# Reading an antibody interface with a DUF2285 domain-containing protein

Target, a DUF2285 domain-containing protein: MTRAEADALKWLFDHGGDGVFAGRDHQVLLARGETAPFMRSTWNALARLGRVEFYGKRRLRILQPERT

Starting antibody Fv: VH: QVQLLESGGKLVKPGGSLRLSCAASGFTFSKYGMIWIRQAPGKGLEWISYISRDSDKIIYADSLMGRFTISRDNAKNSLYLQMNSLRTEDTAVYYCARTKRDREPEGGGENSFRHWGQGTLVTVSS VL: DIVMTQSPLSLPVTPGEPASISCRSSQSLVYEDFMSVLEWYLQKPGQSPQLLIYLAKLRASGVPDRFSGSGSGTDFTLKISRVEAEDAGVYYCMQNVKRPLTFGGGTKVEIK

The site combines a target helix bearing L9, K10 and F13, the loop at G16 and G17, strands around E53 and I62, and the tail from L63 to T68. The light chain initially covers the helix and much of the tail, while the heavy chain reaches R61, Q64 and E66.

All structures and effects on binding here are predictions, not laboratory measurements. Numbering runs sequentially along each chain, and residues without a heavy-chain or light-chain label belong to the target.

## 1. Light-chain L58H+R99K

Light-chain L58 packs against target F13, G16, G17 and I62, while light-chain R99 grazes R67 and T68. The variant ranks far lower than the start and is dropped. No reliable pose emerges. Polar histidine may suit the leucine's nonpolar patch poorly, though neither substitution is tested alone.

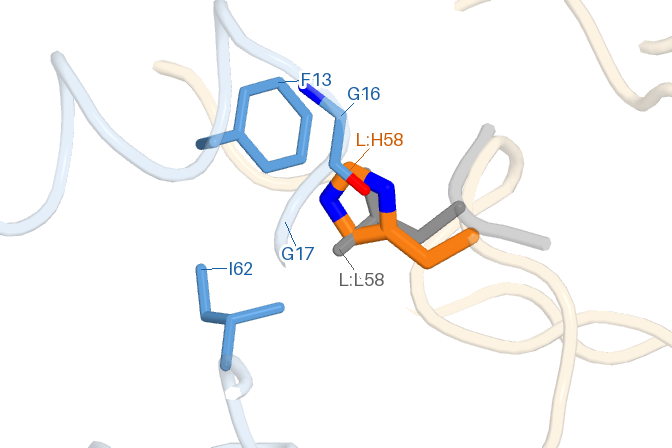
Light-chain L58H beside target F13, G16, G17 and I62, with the old side chain gray, the new one orange and target residues blue. Dashes in these pictures mark polar contacts in a single prediction; the description keeps to bonds found in a majority of the models.

## 2. Light-chain Y31K+Y54E

Light-chain Y31 rests on target P65, and light-chain Y54, a framework residue, hydrogen-bonds to the I62 backbone. Computed binding holds about level, so the start stays. Lysine still packs on P65, but glutamate only brushes Q64. New packing by neighbors on P65 and F13 may offset the lost bond.

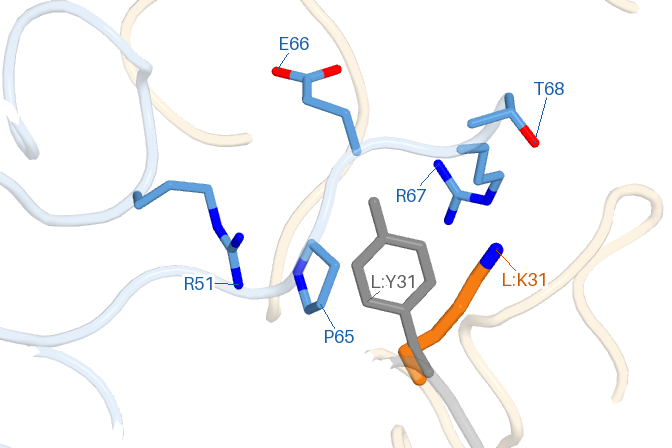
Light-chain Y31K with target R51 and P65 through T68.

## 3. Heavy-chain R103E + light-chain V37L

Heavy-chain R103 has no steady contact, and light-chain V37 packs on target Q64 and P65. The ranking hardly moves, and neither substitution is kept. Leucine additionally reaches R67, while glutamate finds no partner, which may be why the charge reversal goes unnoticed.

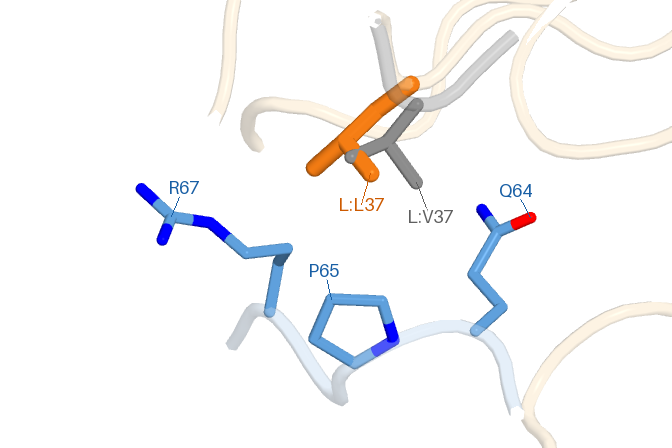
Light-chain V37L with target Q64, P65 and R67.

## 4. Heavy-chain R103L

The same unengaged CDR-H3 arginine now becomes leucine. Predicted binding is essentially unchanged, and the start remains the best design so far. Leucine packs against target R48, but this peripheral contact seems to add little.

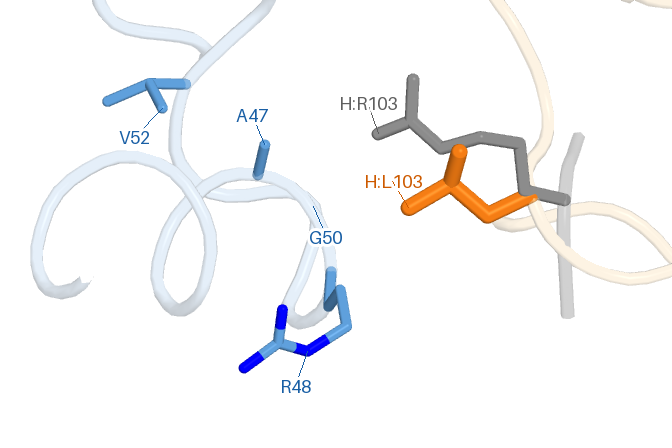
Heavy-chain R103L near target A47, R48, G50 and V52.

## 5. Heavy-chain E104R+N111K

Heavy-chain E104 has no lasting partner, and heavy-chain N111 packs on target Q64. The variant ranks about the same and is set aside. Arginine skims E66, and the new lysine forms a salt bridge with it. Heavy-chain K100 switches its own bridge from E66 to E53, ending up near positive R61, so the charges may simply be reshuffled.

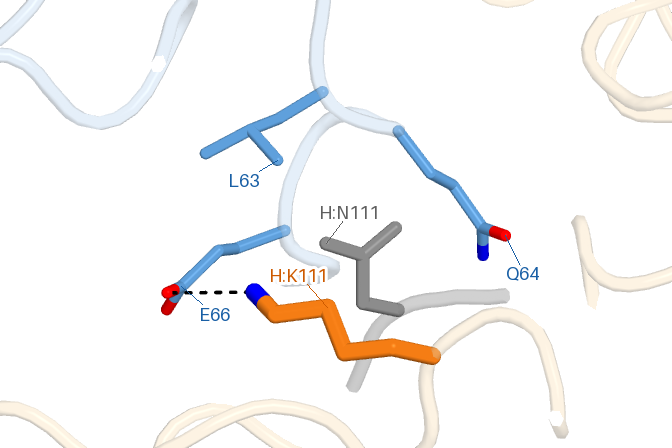
Heavy-chain N111K with target L63, Q64 and E66.

## 6. Light-chain Y31W+F34L

In CDR-L1, light-chain Y31 touches target P65 and light-chain F34 lies against K10 and F13. Computed binding goes down, and the pair is dropped. Tryptophan adds R67, but leucine keeps only K10. Losing aromatic packing on F13 is a plausible cause, although the bulkier tryptophan could also contribute.

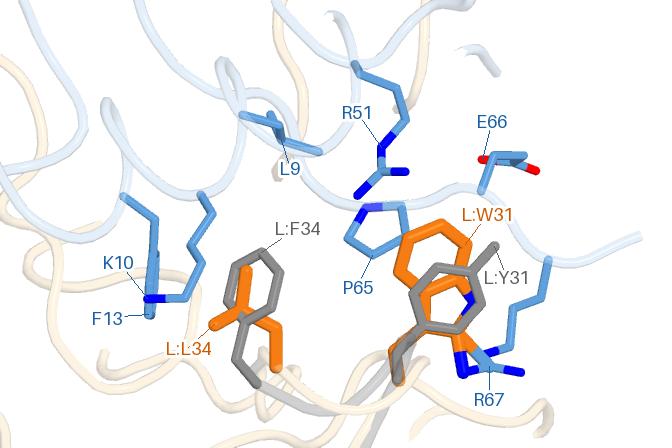
Light-chain Y31W+F34L with target L9, K10, F13, R51 and P65 through R67.

## 7. Heavy-chain S112R + light-chain V97Q

Heavy-chain S112 grazes target Q64. Light-chain V97 packs on R67 and hydrogen-bonds to it through its own backbone. The variant is predicted to bind more tightly and becomes the best design so far.

Glutamine keeps the backbone bond and adds a side-chain bond to R67, which may explain the gain. Light-chain Y54 also picks up Q64. The new arginine sits near like-charged R61, hardly an obvious benefit, but the two effects cannot be separated.

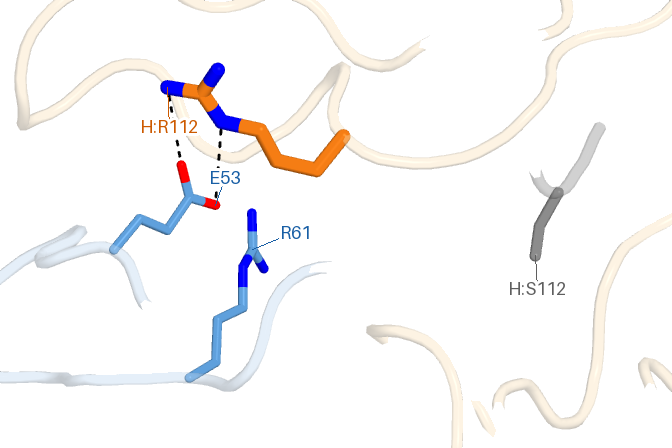
Heavy-chain S112R near target E53 and R61, with the old binder laid onto the new pose.

## 8. Light-chain F34P+Y54V

Light-chain F34 now covers target L9, K10 and F13, while light-chain Y54 bonds to the I62 backbone and packs on Q64. Computed binding falls sharply, so variant 7 stands. Proline loses L9, and valine cannot make the hydrogen bond. Removing both rings probably thins the packing, and proline may also distort CDR-L1.

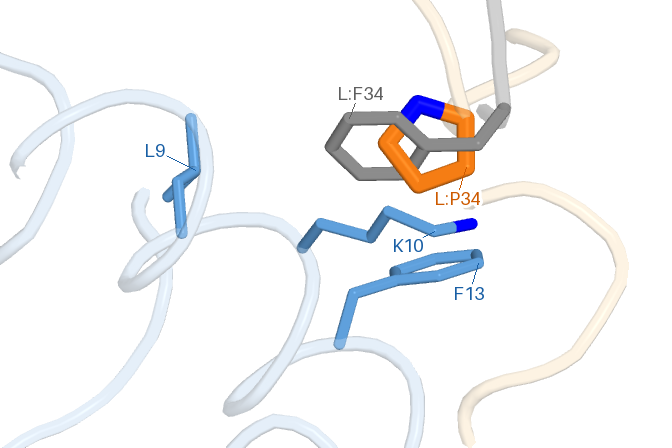
Light-chain F34P with target L9, K10 and F13.

## 9. Heavy-chain K100P

In the best design so far, heavy-chain K100 only brushes target E66 and R67. The variant ranks higher and is carried forward.

Proline packs on Q64, as does heavy-chain F113. The backbone of heavy-chain R114 now bonds to Q64, and light-chain R99 bonds to T68. Proline restricts backbone motion, so it may hold CDR-H3 in a shape that fits the tail. Here the credit belongs to a single substitution.

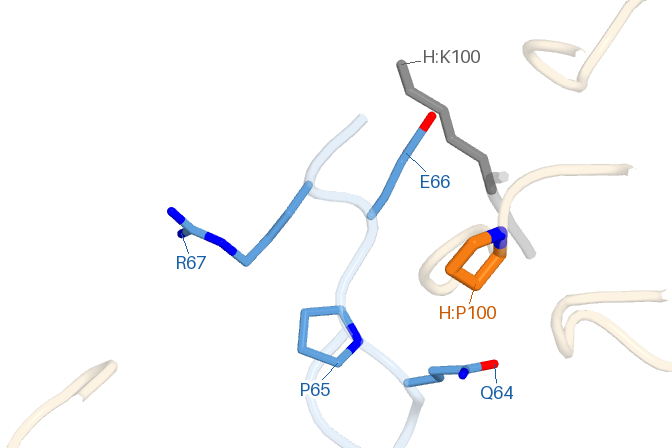
Heavy-chain K100P with target Q64 through R67.

## 10. Heavy-chain D102P+F113Y

Heavy-chain D102 packs on target E66 despite their shared negative charge, and heavy-chain F113 packs on R61 and Q64. The variant is predicted to bind more weakly and is discarded. Both new residues make only glancing contact, and the recently gained bonds to Q64 and T68 disappear. Either substitution might unsettle the loop.

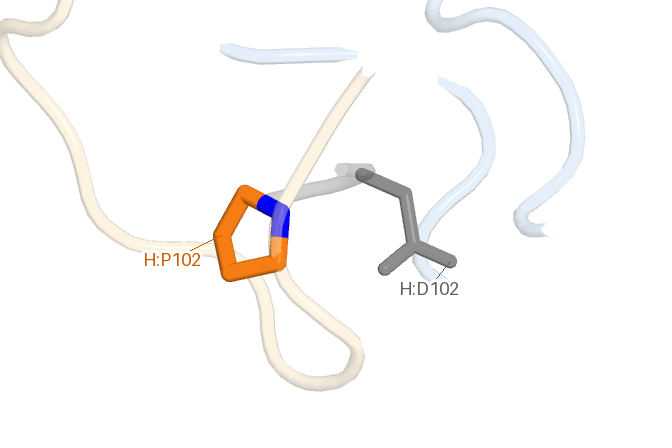
Heavy-chain D102P, with the old binder laid onto the new pose and no target residue close enough to draw.

## 11. Heavy-chain D102A

This substitution alone removes the negative charge beside target E66. Computed binding stays about level, and variant 9 is retained. Alanine lightly touches G50, L63 and E66, while light-chain N96 loses its backbone bond to R67. Any relief from repulsion may be cancelled by lost contact.

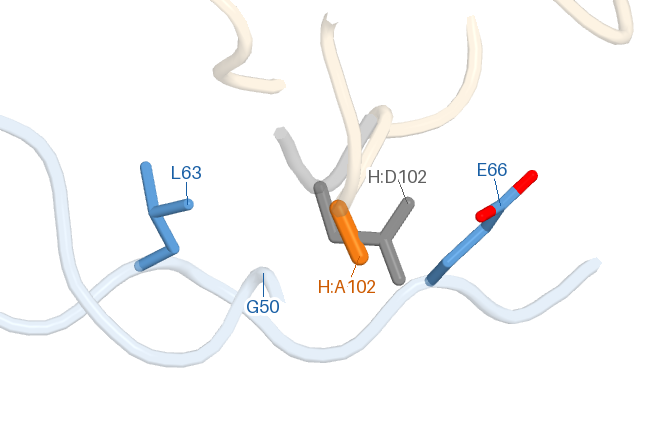
Heavy-chain D102A with target G50, L63 and E66.

## 12. Heavy-chain P100Q + light-chain L58N

Heavy-chain P100 sits on target Q64, and light-chain L58 covers F13, G16, G17 and I62. The variant ranks far lower and is dropped. Glutamine packs on Q64 and bonds to its backbone, while asparagine bonds to the G16 backbone. These bonds apparently cannot repay the loss of leucine's packing and of the Q64 contacts from heavy-chain F113 and R114.

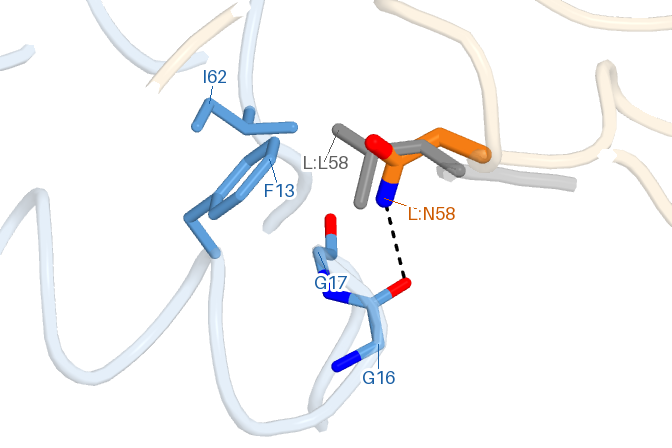
Light-chain L58N with target F13, G16, G17 and I62.

## 13. Heavy-chain E110I + light-chain L58A

Heavy-chain E110 just reaches target E53, whereas light-chain L58 occupies the patch between F13 and I62. Computed binding goes down steeply, leaving variant 9 in place. There is no trustworthy pose to inspect. Histidine, asparagine and alanine have each accompanied a large loss, suggesting that leucine's size and hydrophobicity both matter, though a second substitution was always present.

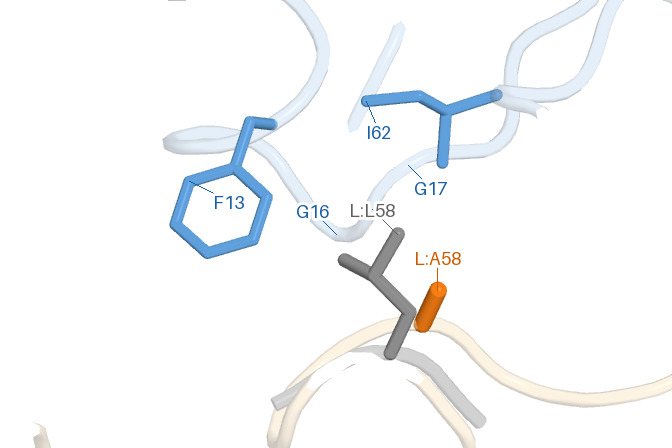
Light-chain L58A with target F13, G16, G17 and I62.

## 14. Heavy-chain D56S + light-chain R99P

Heavy-chain D56 makes no steady contact, and light-chain R99 packs on and bonds to target T68. The ranking is about even, and the pair is not adopted. Serine stays unengaged and proline only skims T68, so that bond looks dispensable.

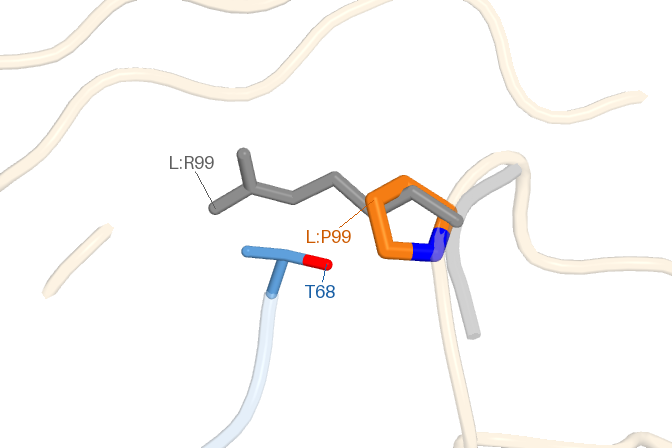
Light-chain R99P with target T68.

## 15. Light-chain Y54S

Light-chain Y54 bonds to the target I62 backbone and packs on I62 and Q64. The variant is predicted to bind far more weakly and is not kept.

Serine bonds to Q64, but the pose shifts, and heavy-chain P100 and F113 lose their Q64 packing. The tyrosine probably helps seat the tail. Glutamate was tolerated in variant 2, in a different background, so its length or compensating contacts may supply what serine lacks.

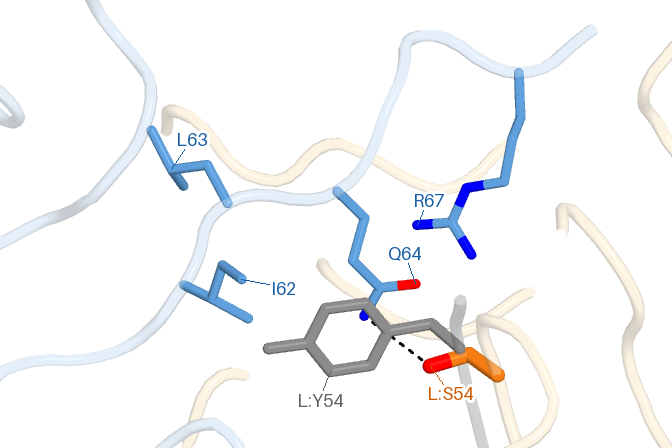
Light-chain Y54S with target I62, L63, Q64 and R67.

## 16. Heavy-chain P100K+D102Q

Heavy-chain P100 packs on target Q64, and heavy-chain D102 on E66. Computed binding goes down, so variant 9 stays. Lysine moves to P65, glutamine grazes E66, and heavy-chain F113 and R114 again let go of Q64. This fits a loop-shaping role for proline, though glutamine may share responsibility.

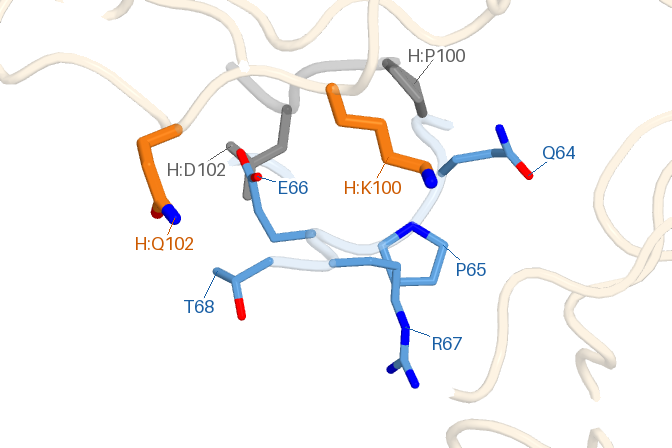
Heavy-chain P100K+D102Q near target Q64 through T68, with the old binder laid onto the new pose.

## 17. Heavy-chain T99Q+P105Q

Neither heavy-chain T99 nor heavy-chain P105 touches the target steadily. The variant ranks higher and becomes the best design so far.

Heavy-chain Q105 packs on target F54 and bonds to its backbone, heavy-chain E104 gains R48, and heavy-chain Q99 brushes E66 and T68. The new hold on the strand is the likeliest explanation, though neither glutamine is tested alone.

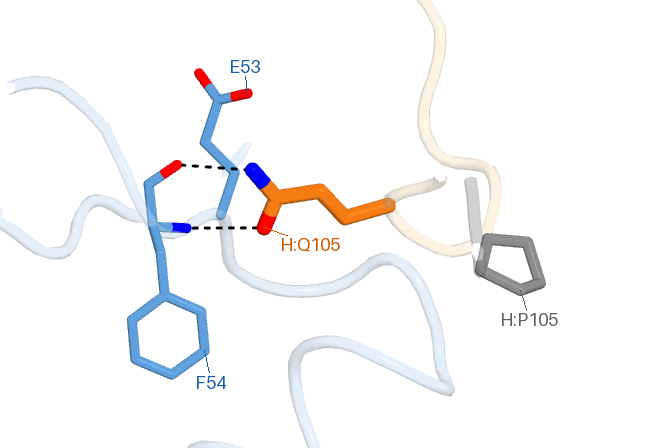
Heavy-chain P105Q near target E53 and F54, with the old binder laid onto the new pose.

## 18. Heavy-chain D102P+R112N

Heavy-chain D102 now packs on target P65 and E66 and bonds to the E66 backbone. Heavy-chain R112 forms a salt bridge with E53 and packs on L63. The variant ranks lower and is dropped.

Proline packs along L63 through E66, and asparagine bonds to the I62 and Q64 backbones. Losing the salt bridge, the E66 bond and heavy-chain E104's packing on R48 may outweigh these gains.

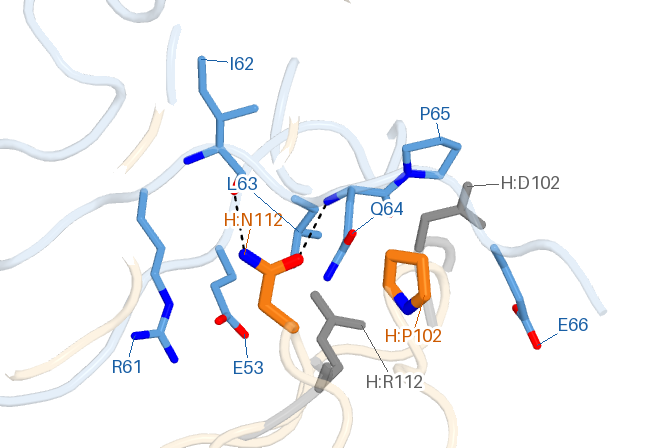
Heavy-chain D102P+R112N with target E53 and R61 through E66.

## The resulting design

Variant 17 is the overall best, carrying heavy-chain T99Q+K100P+P105Q+S112R and light-chain V97Q. It ranks far higher than the start, with a confidently predicted interface.

Final sequence: VH: QVQLLESGGKLVKPGGSLRLSCAASGFTFSKYGMIWIRQAPGKGLEWISYISRDSDKIIYADSLMGRFTISRDNAKNSLYLQMNSLRTEDTAVYYCARQPRDREQEGGGENRFRHWGQGTLVTVSS VL: DIVMTQSPLSLPVTPGEPASISCRSSQSLVYEDFMSVLEWYLQKPGQSPQLLIYLAKLRASGVPDRFSGSGSGTDFTLKISRVEAEDAGVYYCMQNQKRPLTFGGGTKVEIK

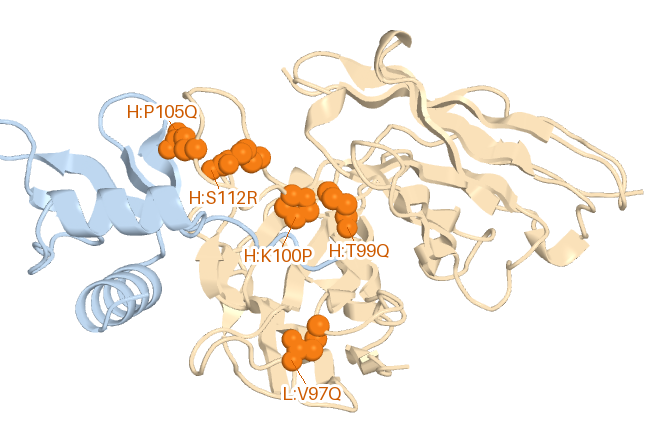
The whole final complex, with the target pale blue, the binder pale orange and side chains that differ from the start as orange spheres.

## What this target wants

Around target L9, F13 and I62, the predictions favor hydrophobic cover from light-chain F34, M35 and L58. Light-chain Y54 adds a ring against I62 and Q64 and a hydrogen bond to the I62 backbone.

Along the tail, they favor proline at heavy-chain 100, with heavy-chain F113 and R114 gathered around Q64. Long polar side chains appear to suit the edges: light-chain Q97 at R67, heavy-chain Q105 at F54 and heavy-chain R112 at E53. Each of these arrived with another substitution, so its individual value is uncertain.

The predictions argue against small or polar replacements for light-chain L58, short side chains at light-chain 54 and, more tentatively, losing the light-chain F34 ring or placing proline at heavy-chain 102. Heavy-chain 103 tolerates quite different side chains. An added hydrogen bond or salt bridge does not reliably raise computed binding, especially when it displaces existing contacts.